The target is a bacterial VOC domain-containing protein.

Target sequence: MRMKLRNVLIVVKDIEKSKQFYHDLFGLDMVLDNDGNMILTEGLVLQEEKIWREFLQKEIIPENHSCELYFEERDIEAFVQKLERLYPSVKYVNRLMTHSWGQKVIRFYDLDGNLIEVGTPM

Starting antibody Fv (heavy chain H: and light chain L:, each numbered sequentially): VH: QITLKESGPTLVKPTQTLTLTCTFSGFSLNDPFIRVSWIRQPPGKALEWLASIHFRDKKRNNPSLKSRLTVTKDTSKNQVVLTMTNMDPVDTATYYCAREDRPFLSPFLTDIWGQGTLVTVSS VL: DIQMTQSPSSLSTSVGDRVTITCRASQDIDGNLAWYQQKPGKAPKLLIYAADTLQSGVASRFSGSGSGTDFTFTISSLQPEDVATYFCQQYSSNHHTFGQGTKLEIK

A model of the two together, with the target as the first chain:
């Protein structure tokens, strides 16, 4: 029997703002509002930080770089224009760049310091 | 030990407002993995979910009854209150309060029910 | 709203018989389905959740299966104390909805 990766959980301070962020940039939609925990399409879960800190009894460390969310975008230049128009205060790790093999990528944080990479199809 | 108990009037006249109190023990509405809900069952008919309330005062009402229902809580007294306006004989039912609990990353599931209270609506 | 259609509406069988009850959802609810037992004059009691997971303290003769839209509840060997109404409930959405119930009797 093969295991399924059902969900990836990220910790956020404001679920409604993060819902809007992931909808605006990536077209993700709410599947279920679980009151302090929200399941989006593609298996992404938004978890309220206060609840998670109390549940785990651990610090929540933004910008820790232990993982990243990767999204694929064919028209990455249009994506970057949308990102800068809608979220002008976004904090970049790298601006749009081209790898030696031709793939274009951009890396930035979401509203809570979770790492995102967007890249062109390989 | 987890218990819930419904209290309030058992006879209400048409057009009056029903107020029911759920008093519970063994858990707290300060727990983000818990909701309390109200469910009714007309005699011989299917159960109908009415409303739920969460520790952050997030409230959810059955859309078909939305304007008639109000749910409030008093976390310090372990109480949840249902108010239902403009009662009609068709609202005669056994009213239950219940606990909803969610395992991690699962939807809320009704796991413990109160004993229920029959409310009759008649002249 | 997710509609739950349950069959049969009533069932009369003998002690020791296998009992099967089905429940169909109007849309995909994944495995977010529960089964309850309600004896006359009593509150419902949770038997099975997540379609196939037995609640703690529930006898092993009760079982469930299914996913998506079609679900089955089974009593492997009917006992006298199992006389009750059984119903399913979807909890995939925040508007929980219930099947109309199956009244189980011993003939």
């Amino acid at each position: 029997m093969r295991m399924k990766l059902r969900n990836v959980l990220i910790v956020v301070k404001d679920i409604e703002k993060s819902k809007q962020f992931y909808h605006d940039l990536f077209g993700l939609d709410m599947v279920l509002d679980n009151d302090g925990n929200m399941i989006l399409t593609e298996g992404l879960v938004l978890q309220e930080e206060k609840i998670w800190r109390e549940f785990l009894q651990k610090e929540i460390i933004p910008e820790n770089h232990s993982c990243e969310l990767y999204f694929e975008e064919r028209d990455i230049e249009a994506f970057v224009q949308k990102l800068e128009r809608l979220y002008p205060s976004v904090k970049y790790v790298n601006r749009l760049m081209t790898h030696s093999w031709g793939q274009k990528v951009i890396r930035f944080y979401d509203l809570d310091g979770n790492l995102i990479e967007v890249g062109t199809p390989m | 030990q987890i218990t819930l108990k419904e209290s309030g009037p058992t006879l209400v006249k048409p057009t009056q407002t029903l107020t029911l109190t759920c008093t519970f023990s063994g858990f707290s509405l300060n727990d983000p993995f818990i909701r309390v809900s109200w469910i009714r069952q007309p005699p011989g008919k299917a159960l109908e979910w009415l409303a739920s309330i969460h520790f952050r005062d997030k409230k959810r009402n059955n859309p078909s009854l939305k304007s008639r229902l109000t749910v409030t809580k008093d976390t310090s007294k372990n109480q949840v209150v249902l108010t239902m306006t403009n009662m009609d004989p068709v609202d005669t039912a056994t009213y239950y309060c219940a606990r909803e609990d969610r395992p991690f990353l699962s939807p809320f599931l009704t796991d413990i029910w109160g004993q229920g209270t029959l409310v009759t609506v008649s002249s | 709203d997710i509609q739950m259609t349950q069959s049969p509406s009533s069932l009369s069988t003998s002690v020791g018989d296998r009992v099967t009850i089905t429940c169909r959802a109007s849309q995909d609810i994944d495995g977010n389905l529960a089964w309850y037992q309600q004896k006359p004059g009593k509150a419902p009691k949770l038997l099975i959740y997540a379609a196939d997971t037995l609640q703690s303290g529930v006898a092993s003769r009760f079982s469930g299966s299914g996913s998506g839209t079609d679900f089955t509840f089974t009593i492997s060997s009917l006992q006298p104390e199992d006389v009750a109404t059984y119903f399913c409930q979807q909890y995939s959405s925040n508007h929980h909805t219930f099947g109309q119930g199956t009244k189980l009797e011993i003939k």

All structures here were generated by a model, and the effects on binding were predicted from them rather than measured.

Trial 1 was H:p.His54Glu, in CDR-H2, where the histidine lay against target Asp35 and hydrogen-bonded to its backbone. Per the model, the change probably lowered affinity relative to the starting design. The variant had no reliable pose, but a carboxylate placed beside an aspartate would be expected to repel it.

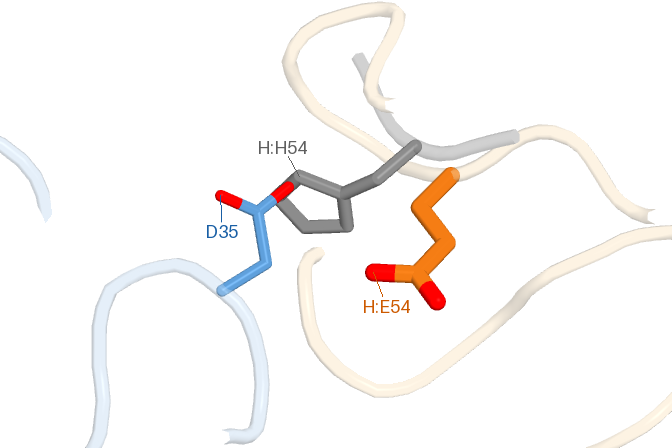
H:p.His54Glu beside target Asp35, with the old side chain in gray, the new one in orange and the target in blue. In every panel, a dashed line is a polar contact in that particular model; the text goes by what most predictions agree on, which may be fewer bonds.

Trial 2 was H:p.Arg56Gly/H:p.Arg102Leu. In CDR-H2, H:Arg56 formed a salt bridge with target Glu48 while sitting near the like charge of target Lys50. In CDR-H3, H:Arg102 rested on target Asn34 and Asn37. In this variant, the predicted interaction was weaker than in the starting design. No dependable pose emerged, and the loss of either long, polar side chain could have been responsible.

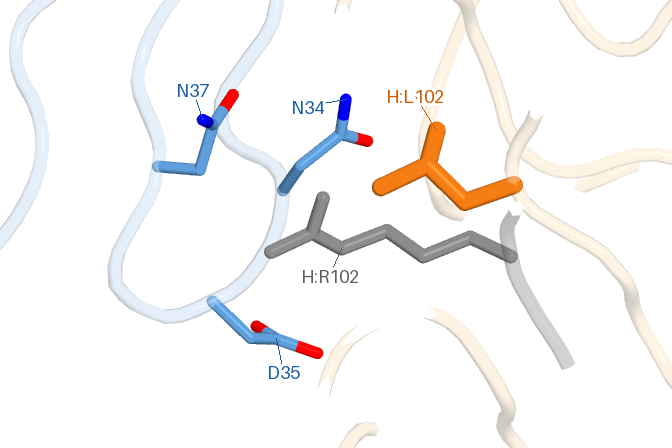
H:p.Arg102Leu with target Asn34, Asp35 and Asn37.

Trial 3, H:p.His54Arg, put a positive charge in place of the histidine that contacted target Asp35. It was predicted to weaken binding compared with the start, and the model could not place the antibody with confidence. Since both charges fared worse here, the size and hydrogen-bonding geometry of histidine probably mattered more than charge matching.

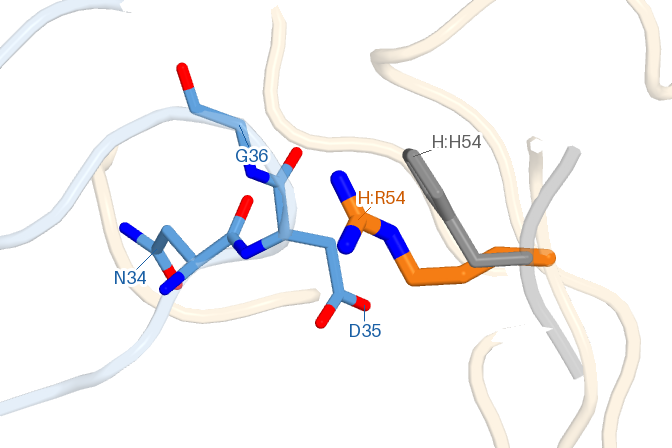
H:p.His54Arg laid onto the earlier design's pose, with target Asn34, Asp35 and Gly36.

Trial 4 was H:p.Arg60His. This CDR-H2 arginine formed salt bridges with target Asp33 and Asp35, and also lay against the former and hydrogen-bonded to its backbone. The modelled interaction suffered, leaving the start as the best design so far. The variant's pose was uncertain. A shorter, mostly neutral ring may have been a poor substitute in this setting, though that does not show that arginine was required.

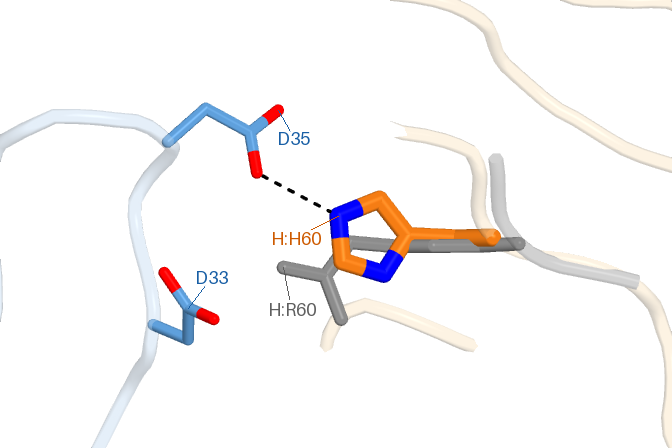
H:p.Arg60His with target Asp33 and Asp35.

Trial 5, L:p.Asn94Asp, altered a CDR-L3 residue that hydrogen-bonded to the backbone of target Asp33. This form of the binder was predicted to grip the target less tightly than the start. There was no trustworthy pose to inspect, but aspartate lacks the hydrogen-bond donor of asparagine and would bring negative charge up to an acidic residue.

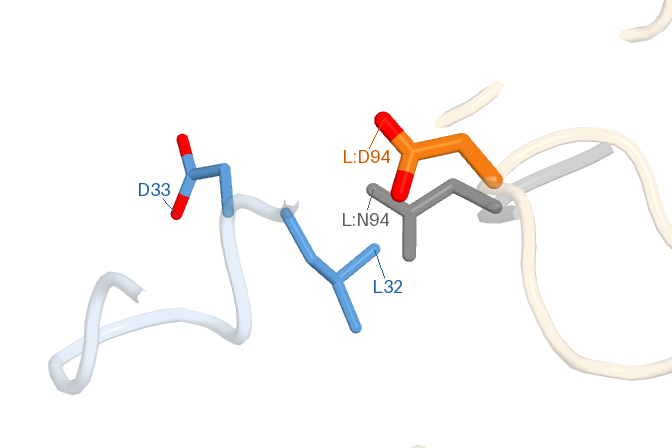
L:p.Asn94Asp overlaid on the earlier design's pose, with target Leu32 and Asp33.

Trial 6 was H:p.Leu105His, in CDR-H3, where the leucine sat against Val45 on a target strand. Per the model, it probably boosted affinity, and the variant became the best design so far. The histidine only grazed target Leu9. Meanwhile H:Phe104 lost its contact with that leucine, and H:Ser106 lost a backbone hydrogen bond to target Asn34. These contacts do not explain the gain.

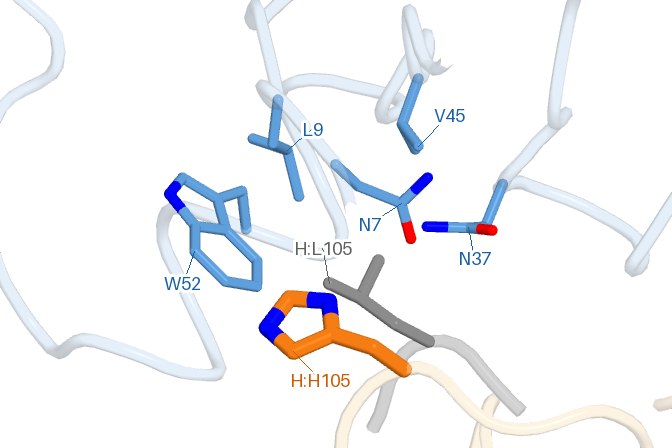
H:p.Leu105His among target Asn7, Leu9, Asn37, Val45 and Trp52.

Trial 7, built on the H:His105 design, was H:p.Arg102Ile/H:p.Pro107Ile/H:p.Phe108Gln, all in CDR-H3. The arginine had contacted target Asn34 and Asn37, the proline target Leu32, and the phenylalanine target Asn34. In this variant, the predicted interaction was greatly weakened. No convincing pose was found. Replacing a rigid proline and two large side chains may have reshaped the loop, but their effects cannot be separated here.

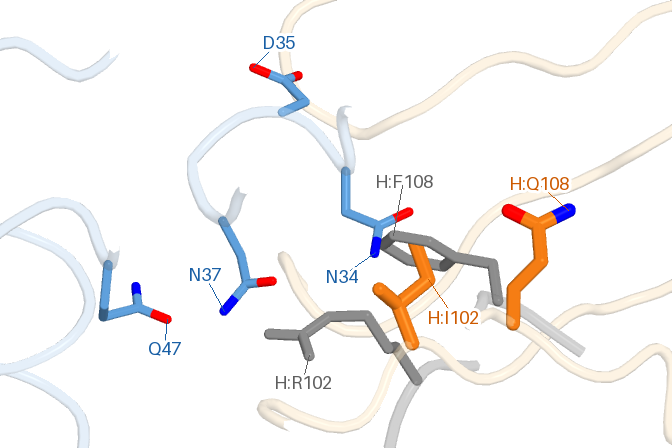
H:p.Arg102Ile/H:p.Phe108Gln with target Asn34, Asp35, Asn37 and Gln47.

Trial 8 was H:p.Pro32Asp/H:p.Phe108Tyr/L:p.Ser92Arg. The CDR-H1 proline leaned on Ile51 in a target helix, the phenylalanine met target Asn34, and the CDR-L3 serine brushed target Leu32. The computed interaction suffered relative to the best design so far. H:Asp32 and H:Tyr108 kept the old contacts, but the aspartate lay near target Glu54, and L:Arg92 only skimmed target Val31 and Leu32. Elsewhere, H:Arg56 switched its salt bridge from target Glu48 to Glu54, and H:Phe33 left target Ile51. H:His105 settled against target Leu9, and H:Ser106 regained its backbone bond. Repulsion between the two acids is a plausible cause, though it was not tested alone.

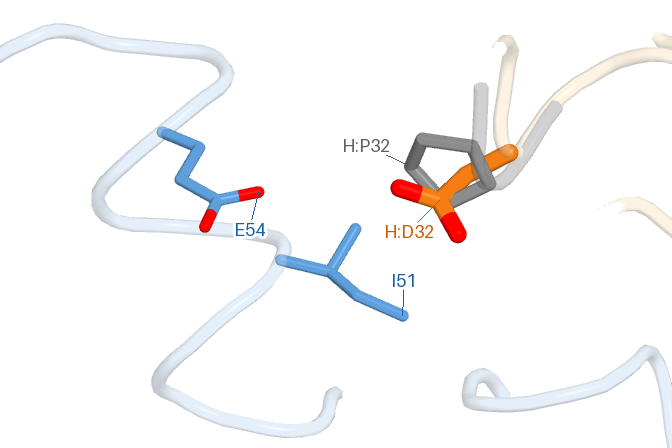
H:p.Pro32Asp with target Ile51 and Glu54.

Trial 9 was H:p.Arg35Phe/H:p.Arg56Tyr/H:p.Phe108Leu. H:Arg35, in CDR-H1, had paired with target Asp35 and H:Arg56 with target Glu48, while H:Phe108 lay on target Asn34. The combination was predicted to weaken binding severely, and its pose could not be settled. Removing two positive charges that faced acidic residues likely contributed.

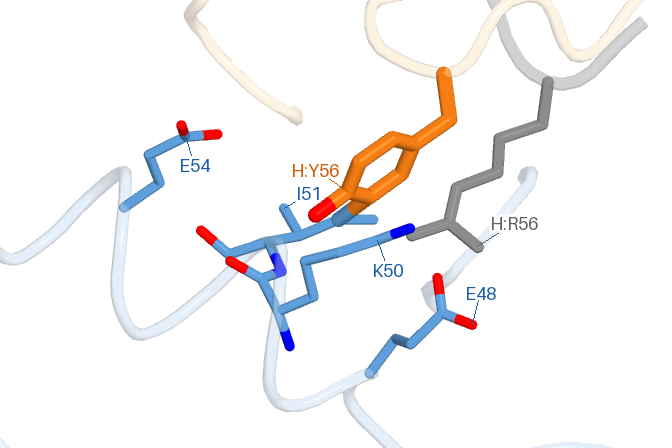
H:p.Arg56Tyr with target Glu48, Lys50, Ile51 and Glu54.

Trial 10 was H:p.Lys59Glu/H:p.Arg60Asn/L:p.Ser93Thr. The CDR-H2 lysine had no consistent target contact, and the CDR-L3 serine lightly touched target Leu32. The arginine still bridged to target Asp33 and Asp35 and made its hydrogen bond to the target backbone. This form was predicted to grip the target more tightly, so all three changes were carried forward.

Neither H:Glu59 nor H:Asn60 held a steady contact, and L:Thr93 touched target Leu32 just as lightly. The gains appeared elsewhere: target Asp35 took a hydrogen bond from H:His54 and a salt bridge from H:Arg56, and H:His105 came to rest on target Asn7. H:Arg35 lost its bridge to target Asp35, and H:Phe33 its contact with target Ile51. The rearrangement around the aspartate may have outweighed the losses, but no single change can take the credit.

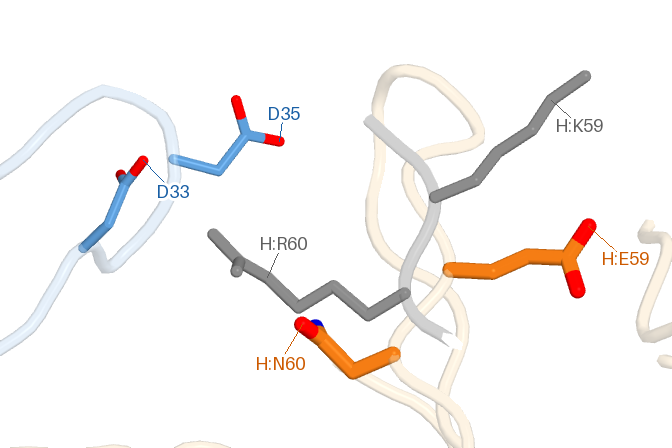
H:p.Lys59Glu/H:p.Arg60Asn with target Asp33 and Asp35.

Trial 11 was H:p.Lys58His/L:p.Asn94Tyr. The CDR-H2 lysine formed a salt bridge with target Asp33 and lay along target Asp35, while the asparagine bonded to the backbone of target Asp33. Per the model, the pair probably lowered affinity by a wide margin. No reliable pose resulted. With H:Arg60 already gone, these changes may have left target Asp33 without a good partner.

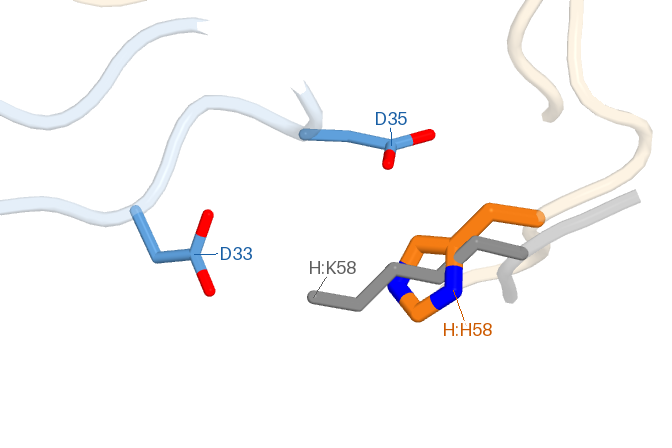
H:p.Lys58His with target Asp33 and Asp35.

Trial 12 was H:p.Pro107Ile alone, replacing the proline that sat on target Leu32. In this variant, the modelled interaction was weakened. The isoleucine made only glancing contact with target Leu32, Asn34 and Ile39. H:Lys58 gained a hydrogen bond to the backbone of target Asp33, but H:His54 lost its bond to target Asp35 and H:His105 came away from target Asn7. Proline probably held the loop in a shape that a larger hydrophobic residue could not.

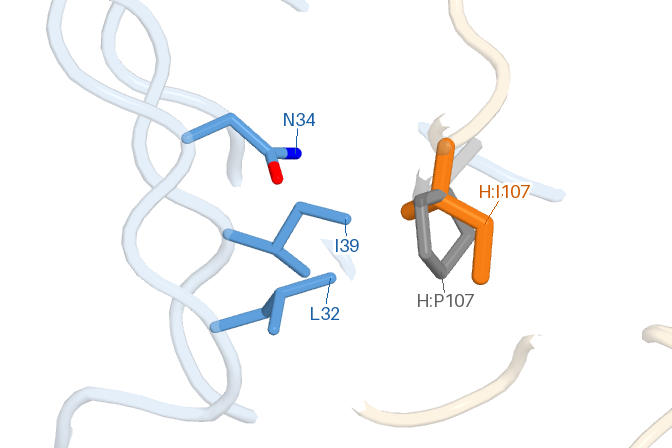
H:p.Pro107Ile with target Leu32, Asn34 and Ile39.

Trial 13 was H:p.Pro103Gly/H:p.Ser106Thr, both in CDR-H3. The proline made no lasting target contact, and the serine just reached target Asn34. The pair was predicted to improve binding greatly, and the variant became the best design so far. H:Gly103 likewise had no steady contact, but the backbone of H:Thr106 hydrogen-bonded to target Asn34. H:Phe104 added a backbone hydrogen bond to target Asn37 and packing against target Gln47, and H:His105 hydrogen-bonded to target Asn7. Glycine's backbone freedom, threonine's branched side chain or both may have let the loop seat better.

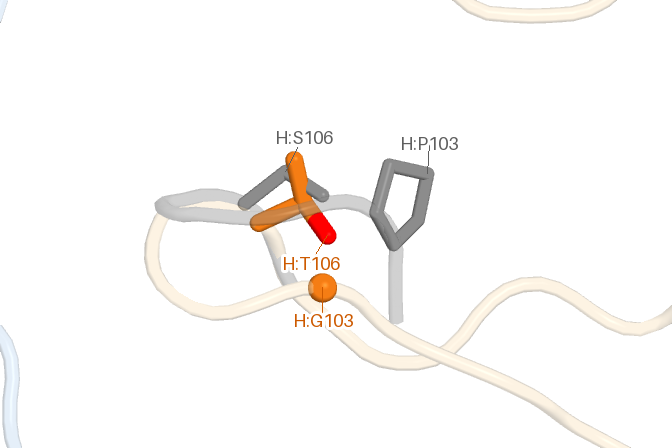
H:p.Pro103Gly/H:p.Ser106Thr, with no target residue close enough to be drawn.

Trial 14 was H:p.His105Val. By then the histidine lay against target Asn7 and Leu9 and hydrogen-bonded to the asparagine. The predicted interaction suffered badly. Valine contacted target Asn7 and Val45, but its side chain cannot hydrogen-bond. Both leucine and valine reached target Val45 and both trailed histidine, which suggests that this site suits a polar ring better than an aliphatic group.

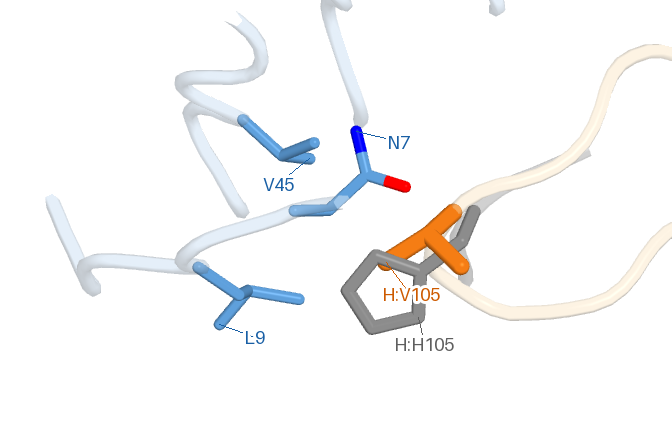
H:p.His105Val with target Asn7, Leu9 and Val45.

Trial 15, H:p.Arg56Phe, replaced the arginine that bridged target Asp35 and Glu48. This form was predicted to grip the target far less tightly. The phenylalanine lay on target Ile51 instead. H:Arg35 regained its bridge to target Asp35, and H:Arg102 bonded to the backbones of target Asn34 and Asp35. However, target Asp35 lost its hydrogen bond from H:His54 and its packing with H:Lys58. The new contacts apparently could not replace a positive charge between two acids, which also fits the earlier combinations carrying glycine or tyrosine here.

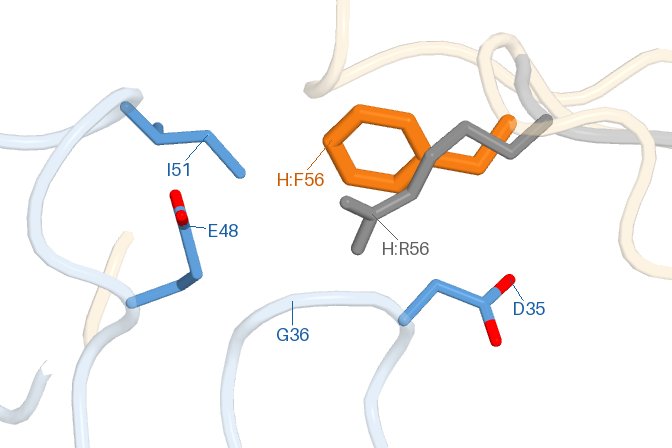
H:p.Arg56Phe with target Asp35, Gly36, Glu48 and Ile51.

Trial 16 was H:p.Thr106Ile/L:p.Ser92Asp. The threonine's backbone bonded to target Asn34, and the serine grazed target Leu32. Per the model, the pair probably lowered affinity sharply. H:Ile106 lost the hydrogen bond and only brushed target Asn34, while L:Asp92 stayed in marginal contact with target Leu32. The bulkier isoleucine may have displaced the backbone, although the new negative charge could also have hurt.

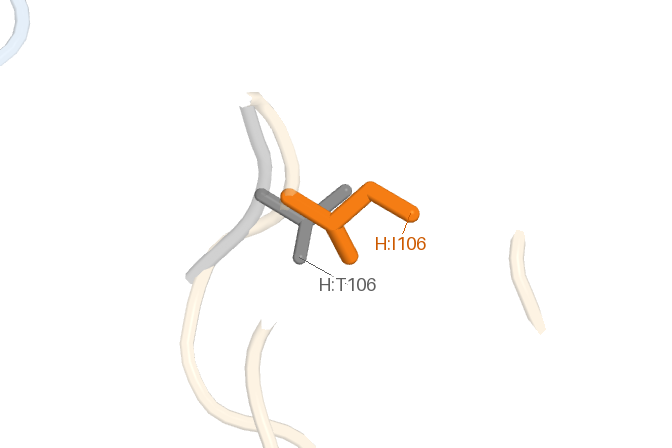
H:p.Thr106Ile, with no target residue near enough to be shown.

The best design overall came from trial 13 and carried H:p.Lys59Glu/H:p.Arg60Asn/H:p.Pro103Gly/H:p.Leu105His/H:p.Ser106Thr/L:p.Ser93Thr. It was predicted to bind far better than the start, with a confidently modelled interface.

Final sequence: VH: QITLKESGPTLVKPTQTLTLTCTFSGFSLNDPFIRVSWIRQPPGKALEWLASIHFRDKENNNPSLKSRLTVTKDTSKNQVVLTMTNMDPVDTATYYCAREDRGFHTPFLTDIWGQGTLVTVSS VL: DIQMTQSPSSLSTSVGDRVTITCRASQDIDGNLAWYQQKPGKAPKLLIYAADTLQSGVASRFSGSGSGTDFTFTISSLQPEDVATYFCQQYSTNHHTFGQGTKLEIK

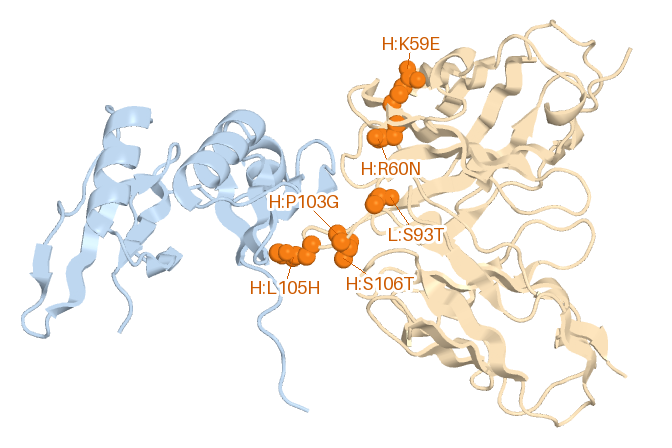
The whole final complex, with the target in pale blue, the binder in pale orange and the side chains that differ from the start as orange spheres.

Against this target, the predictions favored well-placed partners for its acidic residues: H:Arg56 between target Asp35 and Glu48, H:His54 on target Asp35, and H:Lys58 and the neutral amide of L:Asn94 at target Asp33. Placement seemed to count for more than total positive charge, since arginine at H:54 fared worse and H:Arg60 could be given up as part of a combination.

In CDR-H3, they favored a polar histidine at H:105 against target Asn7 and Leu9, proline at H:107 on target Leu32, and glycine at H:103 together with threonine at H:106, a pairing that came with backbone hydrogen bonds to target Asn34 and Asn37. The best design also kept the aromatic H:Phe104 against target Leu9, Gln47, Trp52 and Phe55, H:Arg102 and H:Phe108 on target Asn34, and H:Pro32 and H:Phe33 on the target helix, although none of these was varied alone.

The predictions argued against placing acids next to the target's carboxylates, trading H:Arg56 or H:His105 for hydrophobic packing, and putting isoleucine at H:107 or, less certainly, H:106.